# Mutating an antibody Fv against a FixH family protein

The starting design is an antibody Fv, the paired variable domains of a heavy chain (HC) and a light chain (LC). It sits across strands and loops of a Streptomycetaceae FixH family protein, of which the target sequence may be one domain. All structures and binding changes here are computed, not measured in the lab.

Target: MQLKLPYDTGGKEPGAKGTATLTVNPATTGGNQLTLVVAAADGKPVDVPETQLSFTLPDRDLGPLPVKLTKSGTGAWSGTAQLPLAGDWVAAVVVRSSDIDQDTETKQLTIG

Starting design: VH: EVQLQQSGPELVKPGASVKISCKASGYTLTGNPFNWMKQSPEKSLEWIGEILIRSGFTTDNQKFKAKATLTVDKSSSTAYMQLKSLTSEDSAVYYCARKLLLYWGQGTSVTVSS VL: DIVLTQSPASLAVSLGQRATISCRASESVKSDVFQVLQWYQQKPGQPPKVLIYAASKLFSGVPARFSGSGSGTDFSLNIHPVEEDDIAMYFCQQSRRFPITFGGGTKLEIK

Predicted complex (target, then binder):
Amino acid sequence: MQLKLPYDTGGKEPGAKGTATLTVNPATTGGNQLTLVVAAADGKPVDVPETQLSFTLPDRDLGPLPVKLTKSGTGAWSGTAQLPLAGDWVAAVVVRSSDIDQDTETKQLTIG
Amino acid sequence: EVQLQQSGPELVKPGASVKISCKASGYTLTGNPFNWMKQSPEKSLEWIGEILIRSGFTTDNQKFKAKATLTVDKSSSTAYMQLKSLTSEDSAVYYCARKLLLYWGQGTSVTVSS
Amino acid sequence: DIVLTQSPASLAVSLGQRATISCRASESVKSDVFQVLQWYQQKPGQPPKVLIYAASKLFSGVPARFSGSGSGTDFSLNIHPVEEDDIAMYFCQQSRRFPITFGGGTKLEIK
């Protein structure tokens, strides 16, 4: 499952505006492999100072469950998450482009 | 520069509800969340929760989950906090803030008296 | 919850001298390369104003006599030289983990 999250931190540096793409595999209950790629407006991967990822299941009042992300390449981070329940989860992605500029974006994902 | 204008002071009776507004103006109407804080007289600040403008998604401090309801009107860039079932312990100054809590509203005084 | 413990609760300093305020976190507030800790000044009837972000970085428009230091769990705010305009409450705050929490505050007075 792939989620695209347009973002704009309001900063002026490279990577302040672009798209974060979250890949969740296999997107089922249990263990999931996560990849987060941040690309600038021109579509090229861009290193930003920090990214954050969490999952919340609002219907069960569960979360936010933070994910430990490890840098895996230019503009790329990877990690794992245990998603213990089926339902409509909300992924929240933070992109920090400077010491003071960041943006939080959300997308729903269904875990079956 | 973000400027935050909060609604005026409230004097209310126990058991009532109030709705406080916080309007953002200036640059950036992006996904920067609105945060809400409570400051009782001579006490430290307490974080109530945050709400994202684009989605209305909230993250609440569990301590305040039954007391406060956060909403947002993105067309007017205005966040709201409703406090219900007010008691004298809810008398405080309430602040909104944005952008890593770098920009704060002027505060809204709520006084609950019988 | 990350508890922030400030000391002292009250501090009286002569004009021109150094004031040092401590903030200790119950667990690390470090996120990768950032110390997610801020310092605020609050004068009566006013909202808090940020002085220091990322533990040690001076916010725009804040005088250079304010400085922050520390990492992990132990942080300090220094004011040198202390001026009359510095009479206020001072708070630390962390955003490393929800809920966001604040220190109990330190009152600075001129003796």

Numbering is sequential along each chain, rather than by an antibody scheme. CDR-H2 lies on the strands: HC L52 rests on target T104, HC R54 forms a salt bridge with target E105, and HC F57 covers target T56, V90 and T106. CDR-H3, LC Y53 and LC K57 surround the target loop carrying D99, I100 and D101, while CDR-L1 meets target P49, E50 and R96.

## HC R54H+F57L

With HC R54H+F57L applied, predicted binding is reduced. The histidine offers target E105 a hydrogen bond in place of a salt bridge. The smaller leucine keeps target T56 but no longer reaches V90 or T106. Either loss could matter.

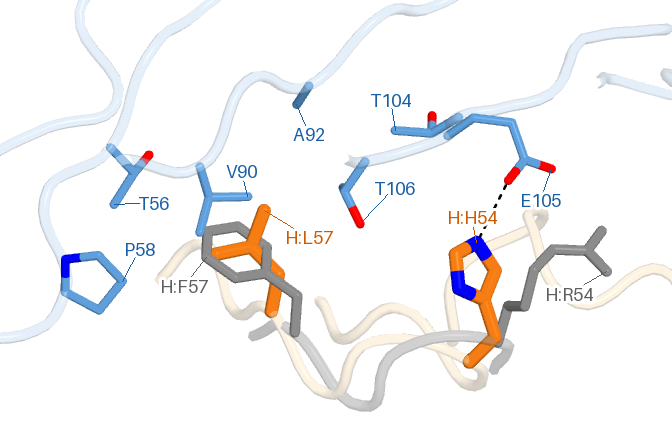
HC R54H+F57L near target T56, V90, E105 and T106, with old side chains gray, new ones orange and target residues blue. Throughout, dashed lines are the polar contacts of just the one model drawn; the discussion ignores those that don't recur across predictions.

## HC R54N+F57L, LC V33T

HC R54N+F57L with LC V33T: a worse binder in the model. The asparagine hydrogen-bonds to target E105 and the T104 backbone, but the leucine again covers only T56. LC position 33 has no stable contact before or after. Added hydrogen bonds apparently cannot replace the lost charge and aromatic surface.

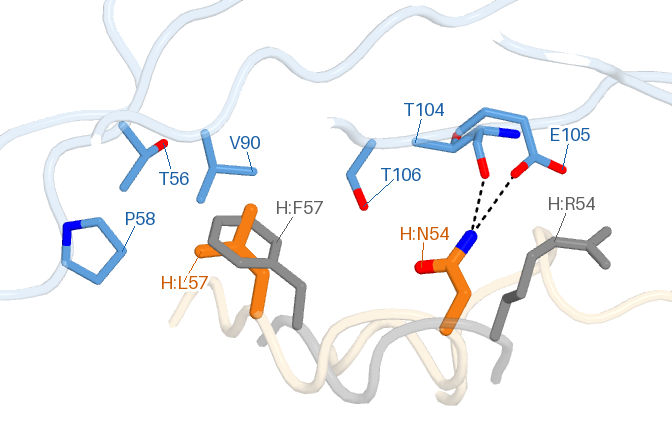
HC R54N+F57L beside target T56, V90, T104, E105 and T106.

## HC L100Y+L102M

The HC L100Y+L102M mutant is predicted to bind far worse than the best design so far. The original leucines lie against target I100, with HC L100 also touching target Q102. The mutant cannot be placed reliably, so crowding by the tyrosine is only a guess.

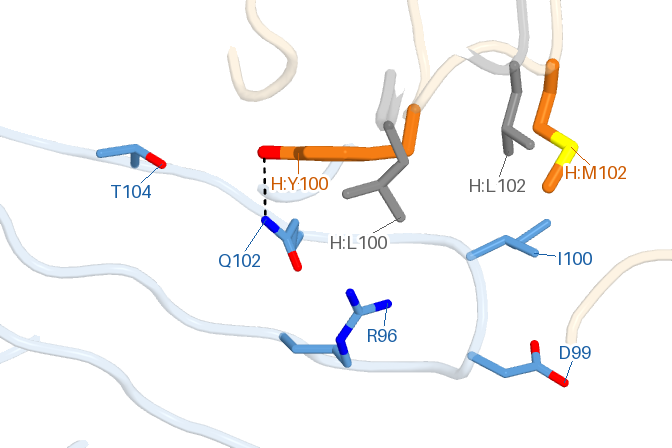
HC L100Y+L102M near target I100 and Q102.

## HC F57H, LC F34Q

With HC F57H and LC F34Q, modelled binding falls sharply. Polar side chains replace the rings covering the target's V90 patch and its P49 and R96. Lost nonpolar packing is a plausible cause, but the pose is too uncertain to interpret.

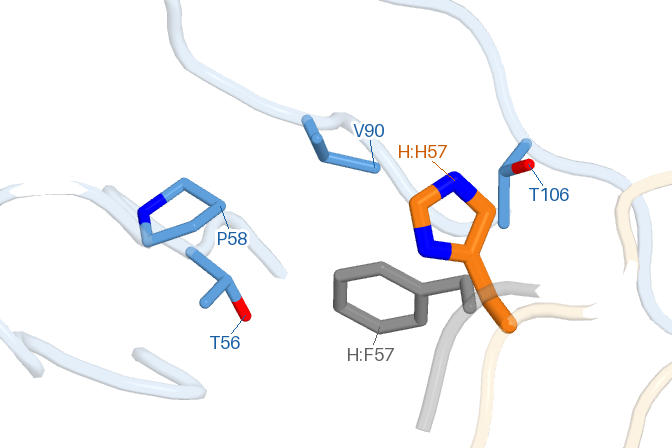
HC F57H beside target T56, V90 and T106.

## HC P33A+I53L

HC P33A+I53L: a better predicted binder, and both mutations are carried forward. Neither position, in CDR-H1 and CDR-H2 respectively, holds a lasting target contact before or after. Their neighbors gain, however: HC T30 meets target G10, HC N32 hydrogen-bonds to the target T104 backbone, and HC R54 adds a salt bridge to target D103. The loops may settle into a better fit.

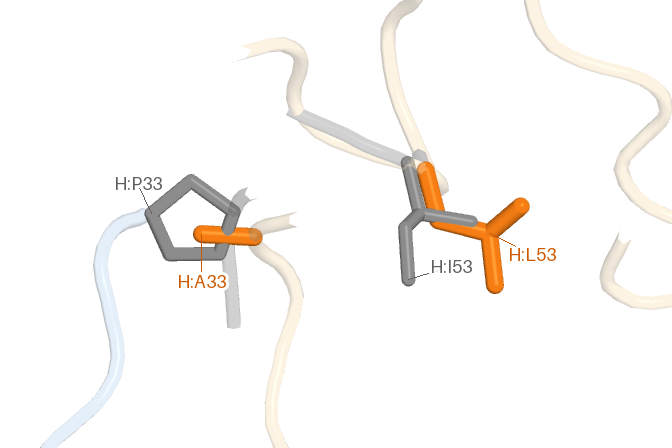
HC P33A+I53L, with no target residue near enough to draw.

## HC L52N, LC F34Y

The mutant with HC L52N and LC F34Y is expected to bind far worse than the best design so far. The asparagine trades packing for hydrogen bonds to the target T104 backbone and E105. The tyrosine keeps target P49, S98 and D99 but loses E50 and R96, which the phenylalanine touched. The pose shifts, and the bonds from HC N32 and R54 that were just gained disappear.

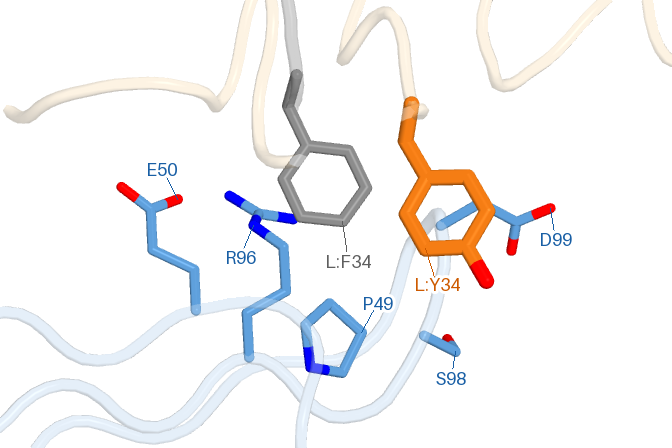
LC F34Y among target P49, E50, R96, S98 and D99.

## HC G31E+L52Q, LC Y53Q

With HC G31E+L52Q and LC Y53Q applied, predicted binding is greatly reduced. HC position 31 remains marginal, and HC Q52 still rests on target T104. LC Q53 only grazes target D99 and I100, which the tyrosine covered. HC S55 also loses its hydrogen bond to target T106, so the damage may be spread over both chains.

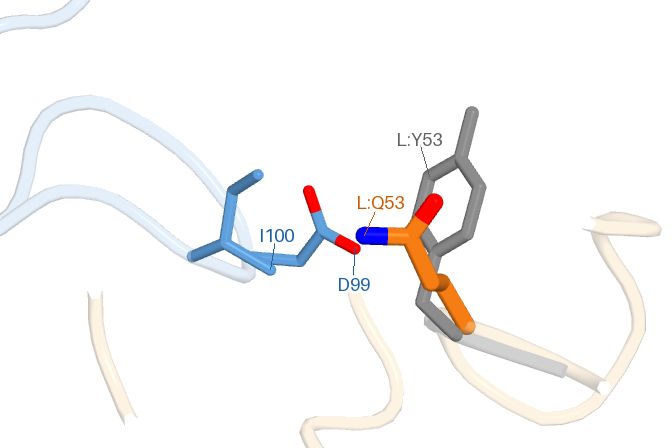
LC Y53Q near target D99 and I100, with the old binder overlaid on the new pose.

## LC D32E+Y53W

LC D32E+Y53W: weaker binding, as modelled. The aspartate sat near the like charge of target E50. Glutamate gains a backbone hydrogen bond there but remains negative, while tryptophan covers target D99 and I100 as tyrosine did. These contacts do not explain the decline.

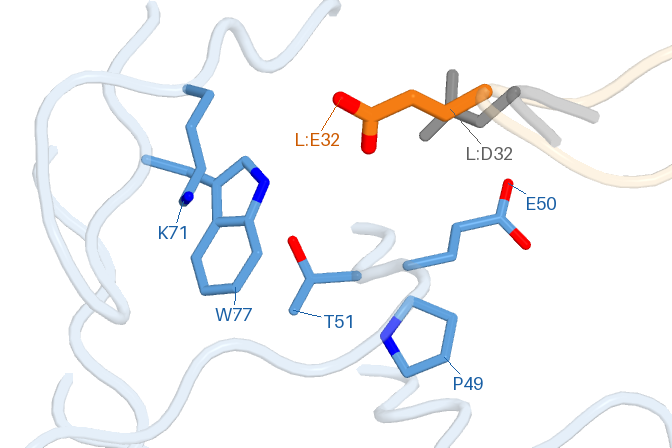
LC D32E near target P49, E50 and T51.

## HC L52Y+R54H, LC F34Q

Against this target, HC L52Y+R54H with LC F34Q is predicted to bind far worse than the best design so far. The tyrosine adds a hydrogen bond to target T104, but the histidine gives up the salt bridges to D103 and E105 for a hydrogen bond to E105. The glutamine retains only target R96 from the phenylalanine's broad footprint. These losses probably outweigh the gain.

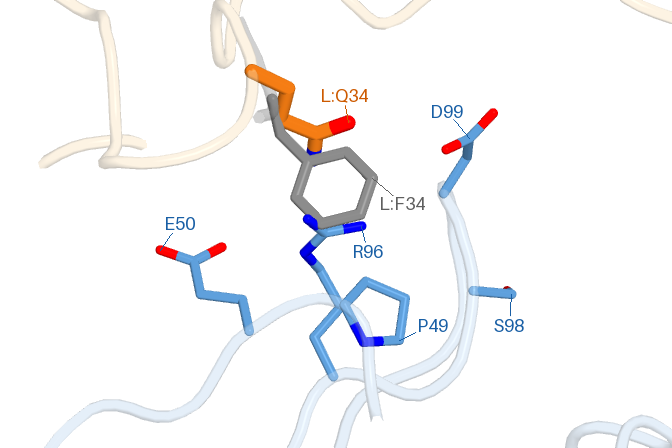
LC F34Q among target P49, E50, R96, S98 and D99.

## HC G31I, LC D32T+I100Y

With HC G31I and LC D32T+I100Y, predicted binding is enhanced, and all three mutations are kept. Neutral LC T32 removes the like-charge pairing with target E50, lying against it and making a backbone hydrogen bond. HC I31 and LC Y100 make no persistent contact, and HC T30 and L100 lose some packing. Charge relief is the likeliest explanation, though it is not tested alone.

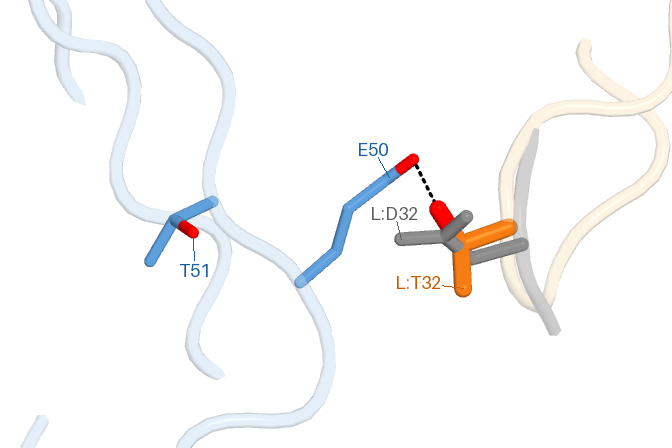
LC D32T beside target E50 and T51.

## HC L52V, LC Y53W

HC L52V with LC Y53W: a far worse binder, by prediction. The shorter valine scarcely reaches target T104, and the hydrogen bonds from HC N32 and S55 to that strand vanish. Tryptophan again preserves the tyrosine's contacts, so suspicion falls mainly on the valine.

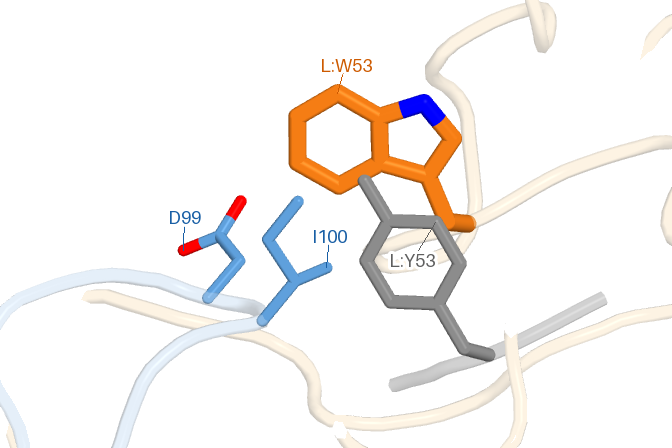
LC Y53W against target D99 and I100.

## HC L100S, LC K57Y

The mutant with HC L100S and LC K57Y is modelled as binding far worse than the best design so far. Serine only brushes target Q102, where leucine fitted closely. Tyrosine touches target D99 but cannot replace the lysine's salt bridge. Both bulk and charge seem useful around this loop.

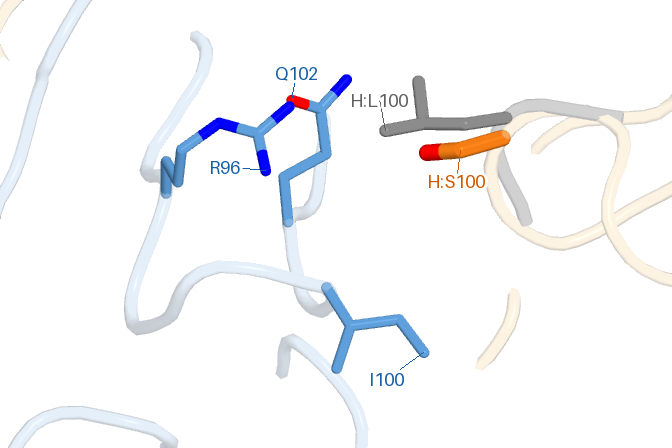
HC L100S near target R96, I100 and Q102.

## HC L52T, LC V36I

With HC L52T and LC V36I applied, expected binding drops steeply. Threonine still touches target T104, and isoleucine reaches target R96 better than valine did. Yet HC F57 leaves target T56, and LC T32 leaves target E50. The mutated residues' own contacts do not account for the result; the Fv may be seated differently.

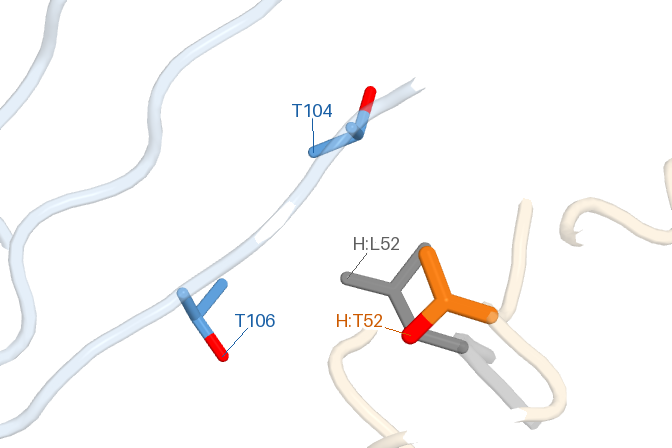
HC L52T near target T104 and T106.

## HC R54N, LC Q35E

HC R54N with LC Q35E: much weaker predicted binding. Asparagine hardly touches target E105, and the salt bridges to D103 and E105 are gone. LC position 35 stays out of regular contact. This points to the arginine, though added negative charge near an acidic target could contribute.

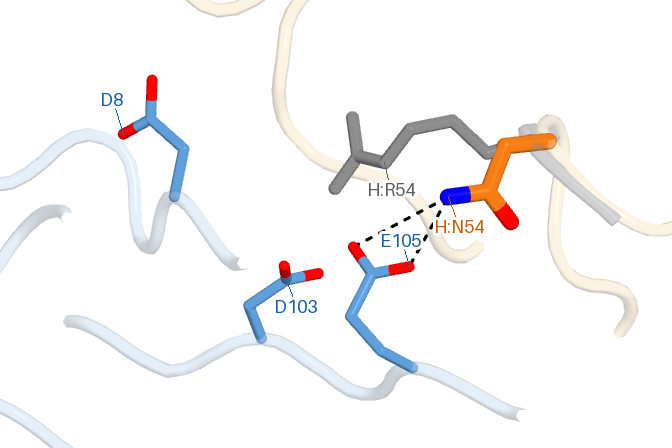
HC R54N near target D8, D103 and E105.

## HC K99I, LC Y53K+K57R

The mutant with HC K99I and LC Y53K+K57R is predicted to bind far worse than the best design so far. HC I99 loses the lysine's salt bridge to target D101 and its packing on I100. LC K53 keeps target I100 but not D99, while LC R57 preserves the salt bridge to D99. Leaving target D101 without its partner is a likely cost.

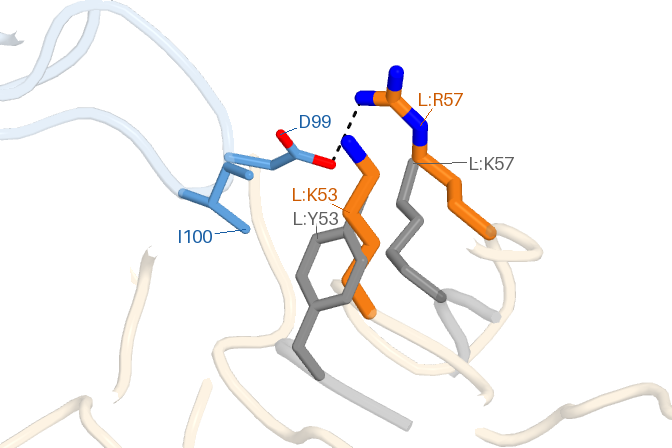
LC Y53K+K57R beside target D99 and I100.

## HC L102M, LC V36N

With HC L102M and LC V36N applied, modelled binding is enhanced, and both are kept. Methionine lies on target I100 as leucine did. Asparagine hydrogen-bonds to target R96, which valine only skimmed, plausibly driving the gain. LC F34 and A54 add packing on target E50 and D99 respectively, though LC T32 loses its backbone hydrogen bond. Since methionine is tolerated here, HC L100Y becomes the likelier cause of the earlier HC L100Y+L102M result.

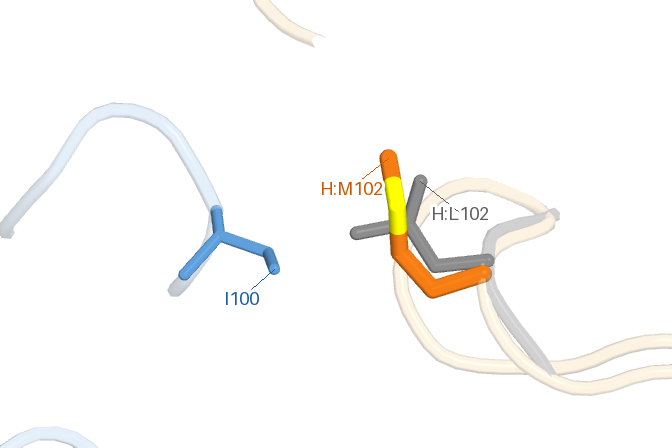
HC L102M against target I100.

## The final design

The best design overall carries HC G31I+P33A+I53L+L102M and LC D32T+V36N+I100Y. It is predicted to bind far better than the start, with a confidently modelled interface.

Final design: VH: EVQLQQSGPELVKPGASVKISCKASGYTLTINAFNWMKQSPEKSLEWIGEILLRSGFTTDNQKFKAKATLTVDKSSSTAYMQLKSLTSEDSAVYYCARKLLMYWGQGTSVTVSS VL: DIVLTQSPASLAVSLGQRATISCRASESVKSTVFQNLQWYQQKPGQPPKVLIYAASKLFSGVPARFSGSGSGTDFSLNIHPVEEDDIAMYFCQQSRRFPYTFGGGTKLEIK

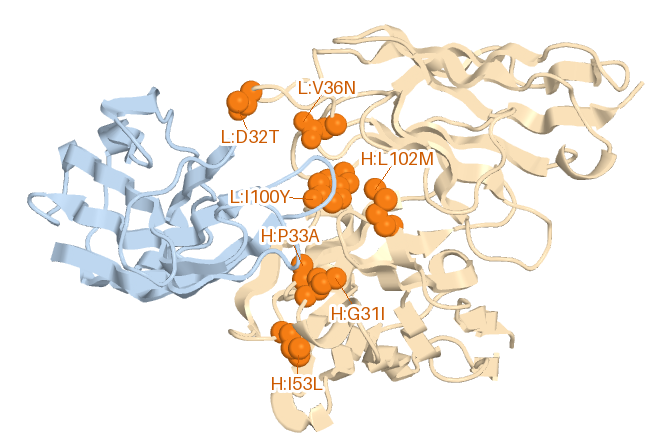
The final complex, with the target pale blue, the binder pale orange and side chains that differ from the start as orange spheres.

## What this target wants from a binder

The predictions favor positive charge facing the target's acids: HC R54 for D103 and E105, HC K99 for D101, and LC K57 for D99. They also favor broad aromatic cover, from HC F57 on the target's V90 patch, LC F34 across P49 and R96, and LC Y53 on D99 and I100.

Medium-sized nonpolar side chains suit HC positions 52, 100 and 102, facing target T104, Q102 and I100. Every mutant replacing HC L52 fares far worse in the model, even when it adds hydrogen bonds. Neutral polar residues suit LC positions 32 and 36, facing target E50 and R96, and indirect changes such as HC P33A+I53L can help.

Because mutations always come in groups, individual roles remain inferences. Taken together, the predictions argue against an acid beside target E50, against trading salt bridges for hydrogen bonds, and against shrinking the packing residues or making them more polar.